# Nanobody mutations against an HTH cro/C1-type domain-containing protein

Target, an HTH cro/C1-type domain-containing protein (possibly a single domain of it): MNNENLSISYNKLWKLLIDRGMKKKELQEASGISAASIAKLGRNGNVTTDILLKICGALHCNISDILEIKR

Starting nanobody (VHH): QLQLVESGGGLVQAGGSLRLSCTASGRADAMGWFRQGPGKEREFVARIYVYSGKTYYADSVKGRFTISRDNAKNTLYLQMNSLKSEDTAVYYCAAATFGVRPGKYSYDSWGKGTRVTVSS

Folding the sequences together gives this model.
């Protein structure tokens, strides 16, 4: 068993959007990130820390509020 | 709730220009202009997102209206050029704050409106 196969999950981000009544398009508009970045986040892909900062700036939250390690 | 106070409405001839202002009492994450013409439902005119600076317009006003914001003054503007009689309405300033309240991506603060009358 390999307990060190770590990945990133953005499920916290999608839950945060639901809790705030925000759609993904509204996140894109508020943060200025691209549609491609939204799609990459949706598939738990690697995004730059600049993308994370734009999301957190727009939503007034911390990086820990939008991602977590999936073990 | 933010307090929003509009000004700059008035009577103007078709083809003319007018600039509306809206002063907000505090921080907003998005601000916009809506309008309600006689016998009509309130309709979206323009929106600006404070963090990204991105702007969006109703098709009926694209190319004629410009939304902008002075962040230092917490003041939203709507520059209205090439005015038409169809633009006659009460114009409302609206603001939203993200992540403060349940049910949150809607405009949760509204001004009382400023009347714009476009005469032919």
């Amino acid at each position: 068993m390999n307990n060190e196969n770590l990945s990133i999950s953005y499920n916290k981000l999608w839950k945060l959007l639901i809790d705030r009544g925000m759609k993904k398009k509204e996140l894109q508009e508020a943060s200025g990130i691209s549609a491609a970045s939204i799609a990459k986040l949706g598939r738990n892909g690697n995004v730059t820390t600049d993308i994370l900062l734009k999301i957190c700036g727009a939503l007034h939250c911390n990086i820990s509020d939008i991602l977590e390690i999936k073990r | 709730q933010l307090q929003l106070v509009e000004s700059g409405g008035g009577l103007v001839q078709a083809g003319g220009s007018l600039r509306l202002s809206c002063t907000a009492s505090g921080r907003a994450d998005a601000m916009g202009w809506f309008r309600q013409g006689p016998g009509k439902e309130r309709e979206f005119v323009a929106r600006i997102y404070v963090y990204s600076g991105k702007t969006y317009y109703a098709d009926s006003v694209k190319g004629r209206f410009t939304i902008s914001r002075d962040n230092a003054k917490n003041t939203l503007y709507l520059q209205m050029n090439s005015l038409k009689s169809e633009d006659t309405a009460v114009y409302y300033c609206a603001a939203a704050t993200f992540g403060v309240r349940p049910g949150k991506y809607s405009y949760d603060s509204w001004g009382k409106g400023t009347r714009v009358t476009v005469s032919s």

The site is mostly helical. It takes in target Asp19 to Met22, an acidic stretch around target Glu26 and Glu29 that runs on to Gly32, and target Leu53 to His60. At the start, binder Arg27 and Asp29 in CDR1 hydrogen-bond to target His60. In CDR2, binder Tyr49, Ser52 and Tyr56 gather around target Glu29, while binder Tyr51 lies against target Lys54, Gly57 and Ala58. In CDR3, binder Phe98 rests on target Met22 and Ala30.

Numbering is sequential along each chain and follows no antibody scheme. Every mutation is in the binder, and each candidate is compared with the parent, the best design so far. All structures and outcomes here come from computed predictions of the interface, and no affinity has been measured.

## Lys54→Asn

Lys54→Asn increases predicted affinity. The CDR2 lysine only leans on target Gly32, whereas asparagine hydrogen-bonds to the backbone of target Glu29. Carbonyls at the end of a helix often lack partners, and a short amide appears well placed to supply one. This candidate becomes the parent.

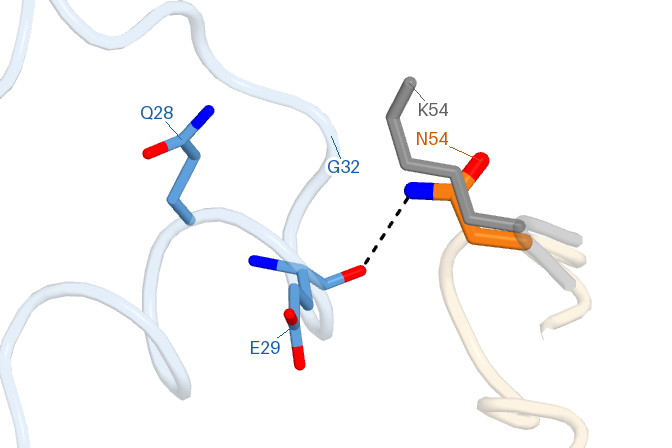
Binder Lys54→Asn, with the old side chain in gray, the new one in orange, and target Gln28, Glu29 and Gly32 in blue. Only one of the repeated predictions is pictured each time, with dashes for its possible hydrogen bonds; the text counts only contacts that most of the models share.

## Asn54→Ile

Asn54→Ile is inferior by the score. Isoleucine sits against target Glu29, but its side chain cannot hydrogen-bond to the backbone there, and binder Ser52 also loses a bond to the backbone of target Ala30. Nonpolar contact seems a poor exchange for these bonds, and Asn54 stays.

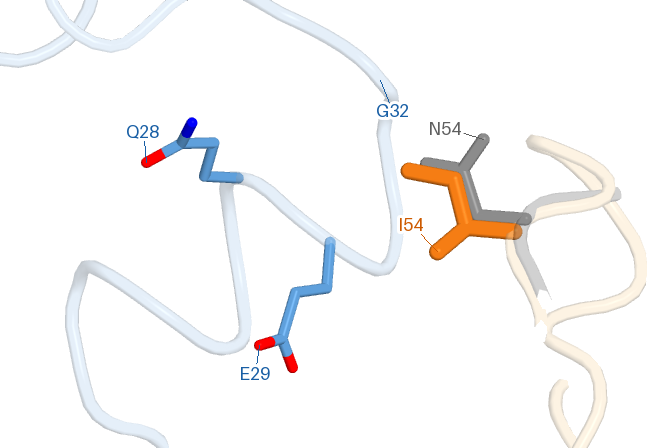
Binder Asn54→Ile beside target Gln28, Glu29 and Gly32.

## Gly99→Tyr

With Gly99→Tyr, predicted affinity is essentially unchanged. The CDR3 glycine only grazes target Arg20, while tyrosine lays its ring on target His60. The added contact brings no net benefit, perhaps because the loop gives up glycine's backbone freedom. The parent keeps Gly99.

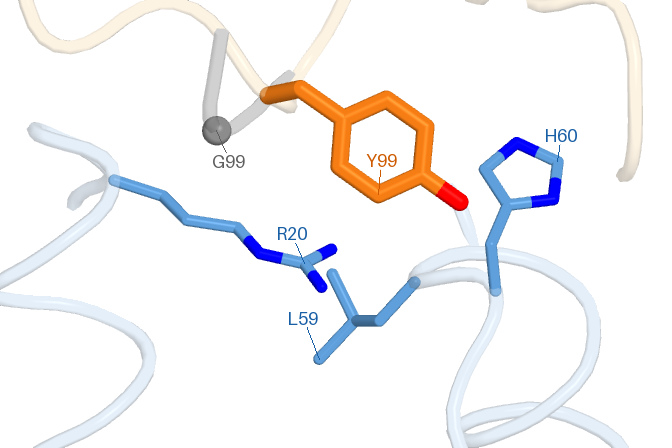
Binder Gly99→Tyr with target Arg20, Leu59 and His60.

## Tyr51→Leu

Tyr51→Leu decreases predicted affinity. Tyrosine spans target Lys54, Gly57 and Ala58, and leucine reaches only the last two. Binder Ser52 loses a hydrogen bond to target Ala30 and its contact with target Ser31, although binder Asp29 gains contact with target His60. Small residues leave this helix face fairly flat, which probably suits a ring better than a branched chain. Tyr51 is retained.

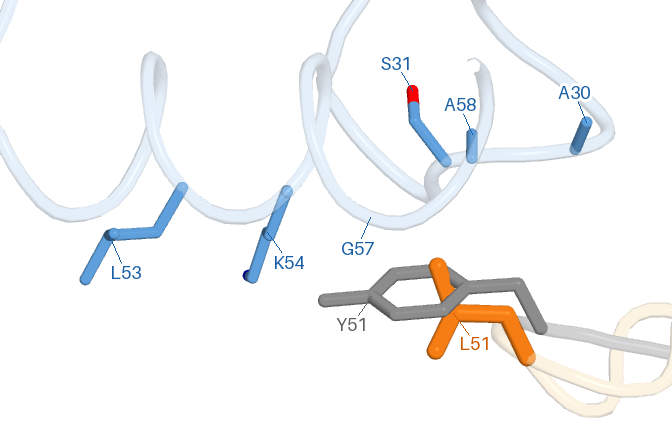
Binder Tyr51→Leu among target Ala30, Ser31, Lys54, Gly57 and Ala58.

## Asn54→Ser/Lys104→Trp/Tyr105→Glu

The candidate carrying Asn54→Ser/Lys104→Trp/Tyr105→Glu scores as inferior and is set aside. Serine, apparently too short, loses asparagine's bond to the backbone of target Glu29. Tryptophan replaces a lightly engaged lysine and settles on target Glu26. In this parent, binder Tyr105 touches that same glutamate and has a backbone bond to target Gly21, and its replacement keeps neither. An acid may be unwelcome so near target Glu26, but the three effects cannot be separated.

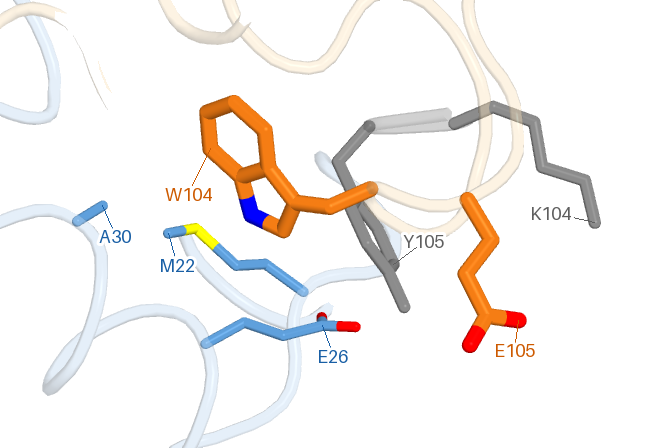
Binder Lys104→Trp/Tyr105→Glu with target Met22, Glu26 and Ala30, the old binder overlaid on the new pose.

## Ala96→Lys

Ala96→Lys is superior by the score. Alanine, near the base of CDR3, has no lasting contact with the target, while lysine forms a salt bridge with target Glu26. Its length and positive charge probably let an idle position reach the acidic helix. Lys96 is carried forward.

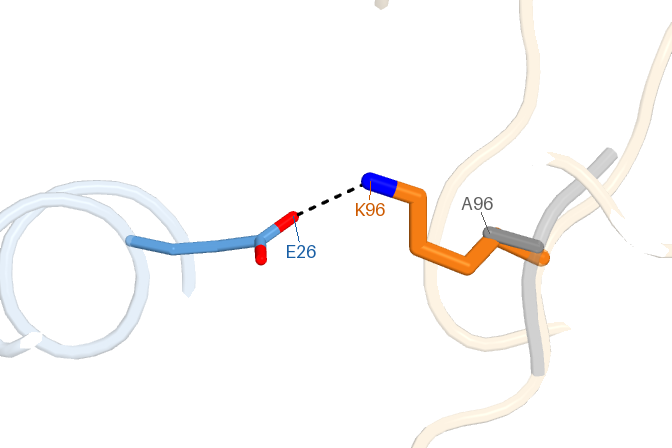
Binder Ala96→Lys and target Glu26.

## Tyr49→Ile/Tyr51→Ser/Phe98→Leu

With Tyr49→Ile/Tyr51→Ser/Phe98→Leu, predicted affinity decreases sharply. In the parent, binder Tyr49 hydrogen-bonds to target Glu26 and Glu29, binder Tyr51 covers the helix around target Gly57, and binder Phe98 lies on target Met22, Glu26 and Ala30. The candidate cannot be placed reliably on the target, so its contacts are unknown. Removing three rings likely strips out much of the interface core, though no single mutation can be blamed. The parent stands.

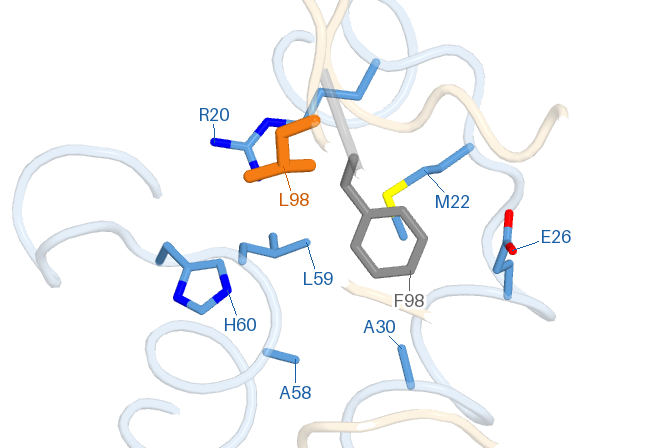
Binder Phe98→Leu, overlaid on the parent's pose, with target residues including Met22, Glu26 and Ala30.

## Phe98→Tyr/Lys104→Glu/Asp108→Glu

Together, Phe98→Tyr/Lys104→Glu/Asp108→Glu increase predicted affinity, and all three enter the parent. Tyrosine keeps the ring contacts with target Met22, Glu26 and Ala30 and adds a hydrogen bond to that glutamate, while binder Tyr49 loses its own bond to it. Binder Glu104 brushes target Asp19 and Arg20, where the lysine has no stable contact in the preceding design. Position 108 stays out of contact.

Elsewhere in CDR3, binder Gly99 and Ser106 gain hydrogen bonds to target Arg20, and binder Val100 meets target His60. The benefit may come from the new hydroxyl, a better seated loop, or both.

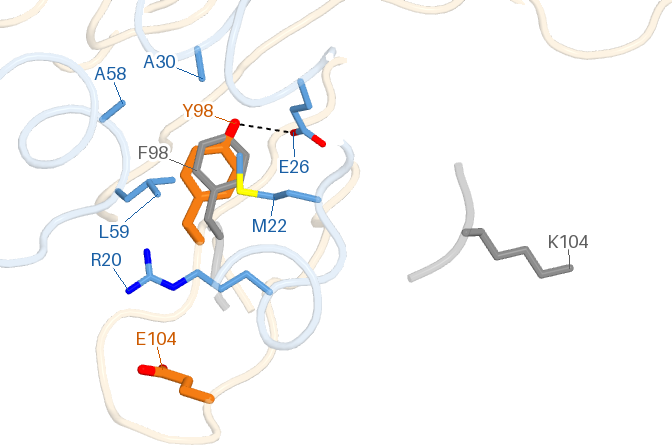
Binder Phe98→Tyr/Lys104→Glu with target residues including Arg20, Met22, Glu26 and Ala30.

## Asn54→Lys

The reversion Asn54→Lys is inferior by the score. The bond to the backbone of target Glu29 disappears, and lysine returns to resting on target Gly32. The preference for asparagine therefore survives the changes in CDR3, and Asn54 remains.

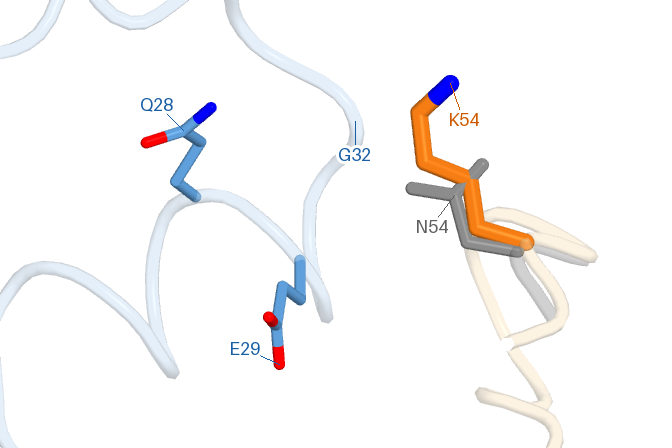
Binder Asn54→Lys near target Gln28, Glu29 and Gly32.

## Ala30→Leu/Tyr98→Phe/Tyr105→Pro

Ala30→Leu/Tyr98→Phe/Tyr105→Pro brings a large decrease in predicted affinity. Binder position 30 has no stable contact before or after, and proline gives up tyrosine's faint touch on target Asp19. The ring at 98, now without a hydroxyl, leaves target Glu26 and Ala30 and lies on target Arg20 and Met22. Binder Lys96 loses its salt bridge too. A weakened hold on target Glu26 is a plausible cause, despite a new bridge from binder Arg47 to target Glu29. The candidate is dropped.

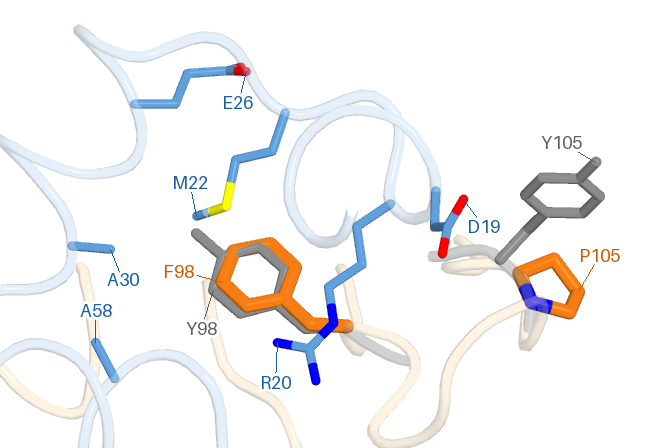
Binder Tyr98→Phe/Tyr105→Pro with target Asp19, Arg20, Met22, Glu26, Ala30 and Ala58.

## Tyr49→Leu

On its own, Tyr49→Leu is far inferior by the score. Tyrosine lies across target Glu26, Glu29 and Ala30 and hydrogen-bonds to target Glu29. With leucine, the prediction finds no dependable binding arrangement. This suggests that Tyr49 is an anchor, though ring and hydroxyl are not tested separately. It stays in the parent.

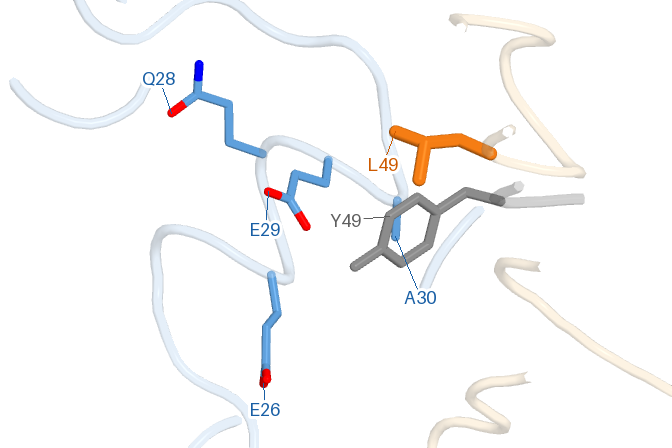
Binder Tyr49→Leu with target Glu26, Gln28, Glu29 and Ala30.

## Tyr51→Gly/Gly99→Arg/Tyr105→Leu

After Tyr51→Gly/Gly99→Arg/Tyr105→Leu, predicted affinity decreases steeply. Glycine abandons target Lys54, Gly57 and Ala58, and leucine loses a slight contact with target Asp19. Arginine keeps a backbone bond to target Arg20 and adds bonds to the backbone of target Ile18 and Asp19. The nanobody shifts, so that its Arg47 and Tyr56 gain polar contacts with target Glu29 while its Arg27 and Asp29 release target His60. The new bonds apparently cannot replace the hold on that side of the site, and the parent is kept.

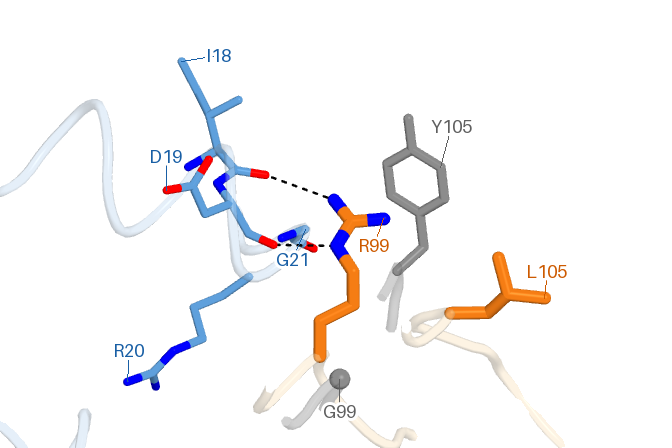
Binder Gly99→Arg/Tyr105→Leu with target Ile18, Asp19, Arg20 and Gly21, the old binder overlaid on the new pose.

## Ser52→Glu

Ser52→Glu scores as greatly inferior. Serine tucks against target Ser31 and hydrogen-bonds to the backbone of target Glu29 and Ala30, while the glutamate candidate yields no trustworthy model of the complex. Glutamate is probably too long for this niche, and its carboxylate cannot donate a bond to the carbonyls. Ser52 is kept.

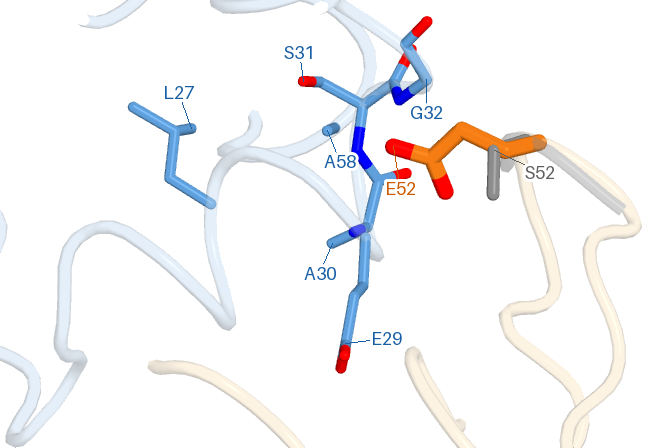
Binder Ser52→Glu, overlaid on the parent's pose, with target residues including Glu29, Ala30 and Ser31.

## Gly99→Tyr

Applied to the current parent, Gly99→Tyr decreases predicted affinity. The backbone bond to target Arg20 persists, and binder Ser106 gains contact there. However, binder Tyr98 stops lying against target Glu26 and Ala30, and binder Val100 leaves target His60. The same mutation is neutral in the earlier parent, so its cost here may come from disturbing neighbors in a more closely fitted loop. Gly99 stays.

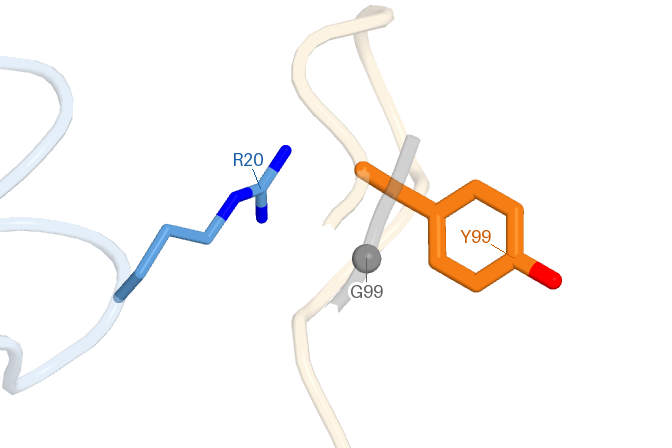
Binder Gly99→Tyr beside target Arg20.

## Asp29→Thr/Gly99→Pro/Tyr105→Arg

Asp29→Thr/Gly99→Pro/Tyr105→Arg is far inferior by the score and is not adopted. Threonine loses aspartate's hydrogen bond and contact with target His60, merely skimming target Ala30 and Ala58. Proline preserves the backbone bond to target Arg20, and arginine finds no lasting partner. Binder Tyr98 trades its packing on target Glu26 and Ala30 for target Arg20. Both the CDR1 loss and this rearrangement may contribute.

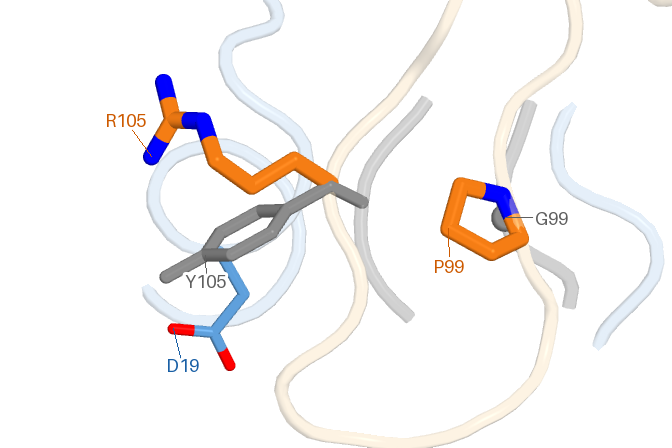
Binder Gly99→Pro/Tyr105→Arg with target Asp19.

## Tyr56→His

With Tyr56→His, predicted affinity decreases. Both rings lie against target Glu29, so the contacts do not explain the difference. The smaller histidine may simply bury less surface. The parent retains Tyr56.

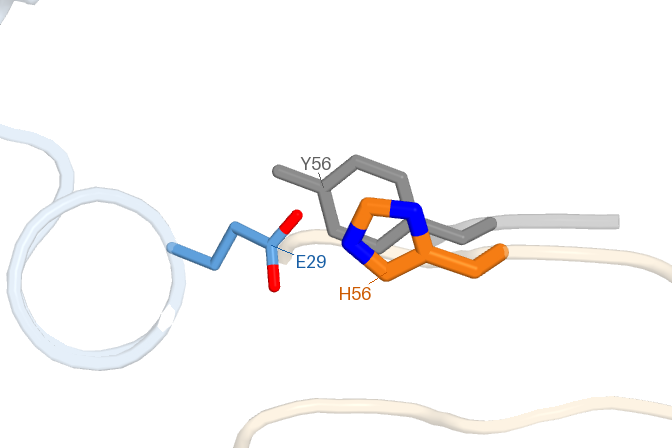
Binder Tyr56→His next to target Glu29.

## Ser106→Thr

Ser106→Thr scores about level with the parent. Either residue hydrogen-bonds to the backbone of target Arg20, and the extra methyl group seems neither to help nor to obstruct. Ser106 is left in place.

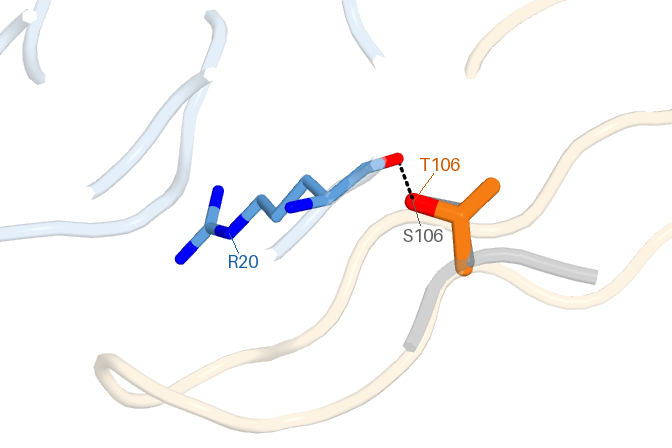
Binder Ser106→Thr and target Arg20.

## Asp29→Pro/Glu104→Arg/Tyr105→Val

Asp29→Pro/Glu104→Arg/Tyr105→Val greatly decreases predicted affinity. Proline only grazes target Ala58, and target His60 loses both CDR1 partners, binder Asp29 and Arg27. Binder Tyr98 also moves off target Ala30 and onto target Arg20. Positions 104 and 105 have at most faint contacts before and after, which points to CDR1 as the likelier cause, although the new arginine could also repel target Arg20. The parent is unchanged.

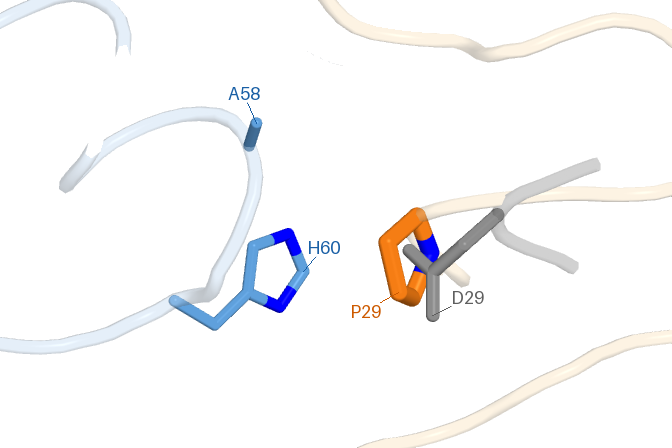
Binder Asp29→Pro with target Ala58 and His60.

## Ala30→Leu/Tyr98→Phe/Val100→Leu

The candidate with Ala30→Leu/Tyr98→Phe/Val100→Leu scores as inferior by a wide margin and is not kept. Binder Leu30 comes just within reach of target Glu26. Binder Leu100 keeps valine's contact with target His60 and adds a backbone bond to target Arg20, and binder Arg47 bridges to target Glu29. Phenylalanine stays on target Met22 and Ala30 but loses both bond and packing with target Glu26. The missing hydroxyl is a reasonable suspect, but both candidates with Tyr98→Phe also carry Ala30→Leu, which could distort CDR1.

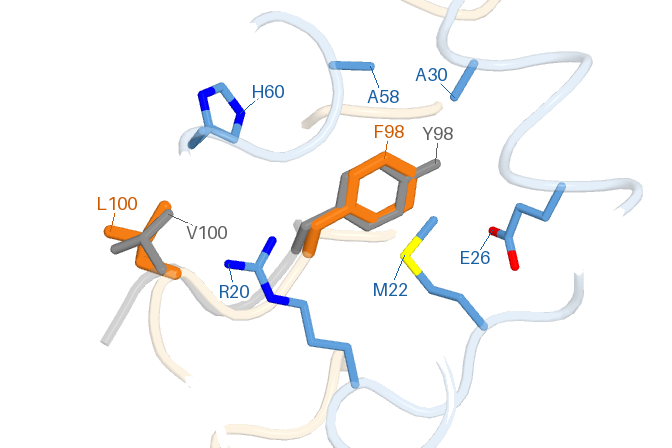
Binder Tyr98→Phe/Val100→Leu with target residues including Arg20, Met22, Glu26, Ala30 and His60.

## The resulting design and what the target favors

The best design overall carries Lys54→Asn/Ala96→Lys/Phe98→Tyr/Lys104→Glu/Asp108→Glu. It is far superior to the start by the score, and its interface is predicted with confidence.

Final sequence: QLQLVESGGGLVQAGGSLRLSCTASGRADAMGWFRQGPGKEREFVARIYVYSGNTYYADSVKGRFTISRDNAKNTLYLQMNSLKSEDTAVYYCAAKTYGVRPGEYSYESWGKGTRVTVSS

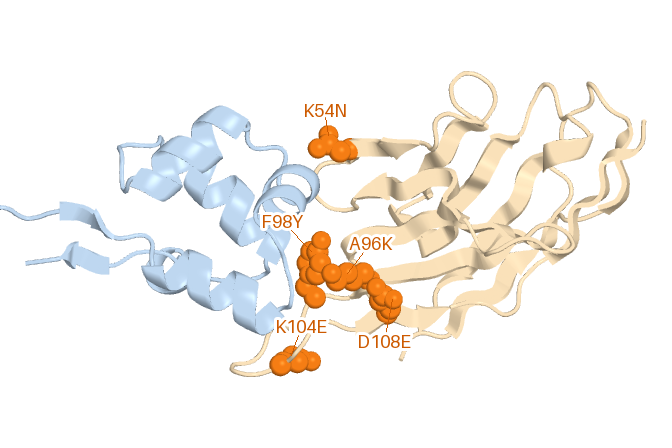
The whole final complex, with the target in pale blue, the binder in pale orange, and side chains that differ from the start as orange spheres.

The predictions favor an aromatic core: binder Tyr49 over target Glu26, Glu29 and Ala30, binder Tyr51 on the flat face at target Gly57 and Ala58, and binder Tyr56 against target Glu29. The exposed backbone of target Glu29 and Ala30 is best met by compact hydrogen-bond donors, binder Ser52 and Asn54. Target Glu26 favors a long positive side chain at binder 96 and probably a tyrosine at 98, though that residue is only ever changed alongside others.

At the edges, the favored designs keep binder Arg27, Asp29 and Val100 on target His60. They meet target Arg20 with glycine at binder 99 and either serine or threonine at 106.

The predictions argue against replacing the core rings with aliphatic residues, putting a long acid at binder 52, using lysine or isoleucine at 54, or adding bulk at 99. Extra contacts elsewhere do not rescue candidates that loosen the hold on target Glu26 or His60.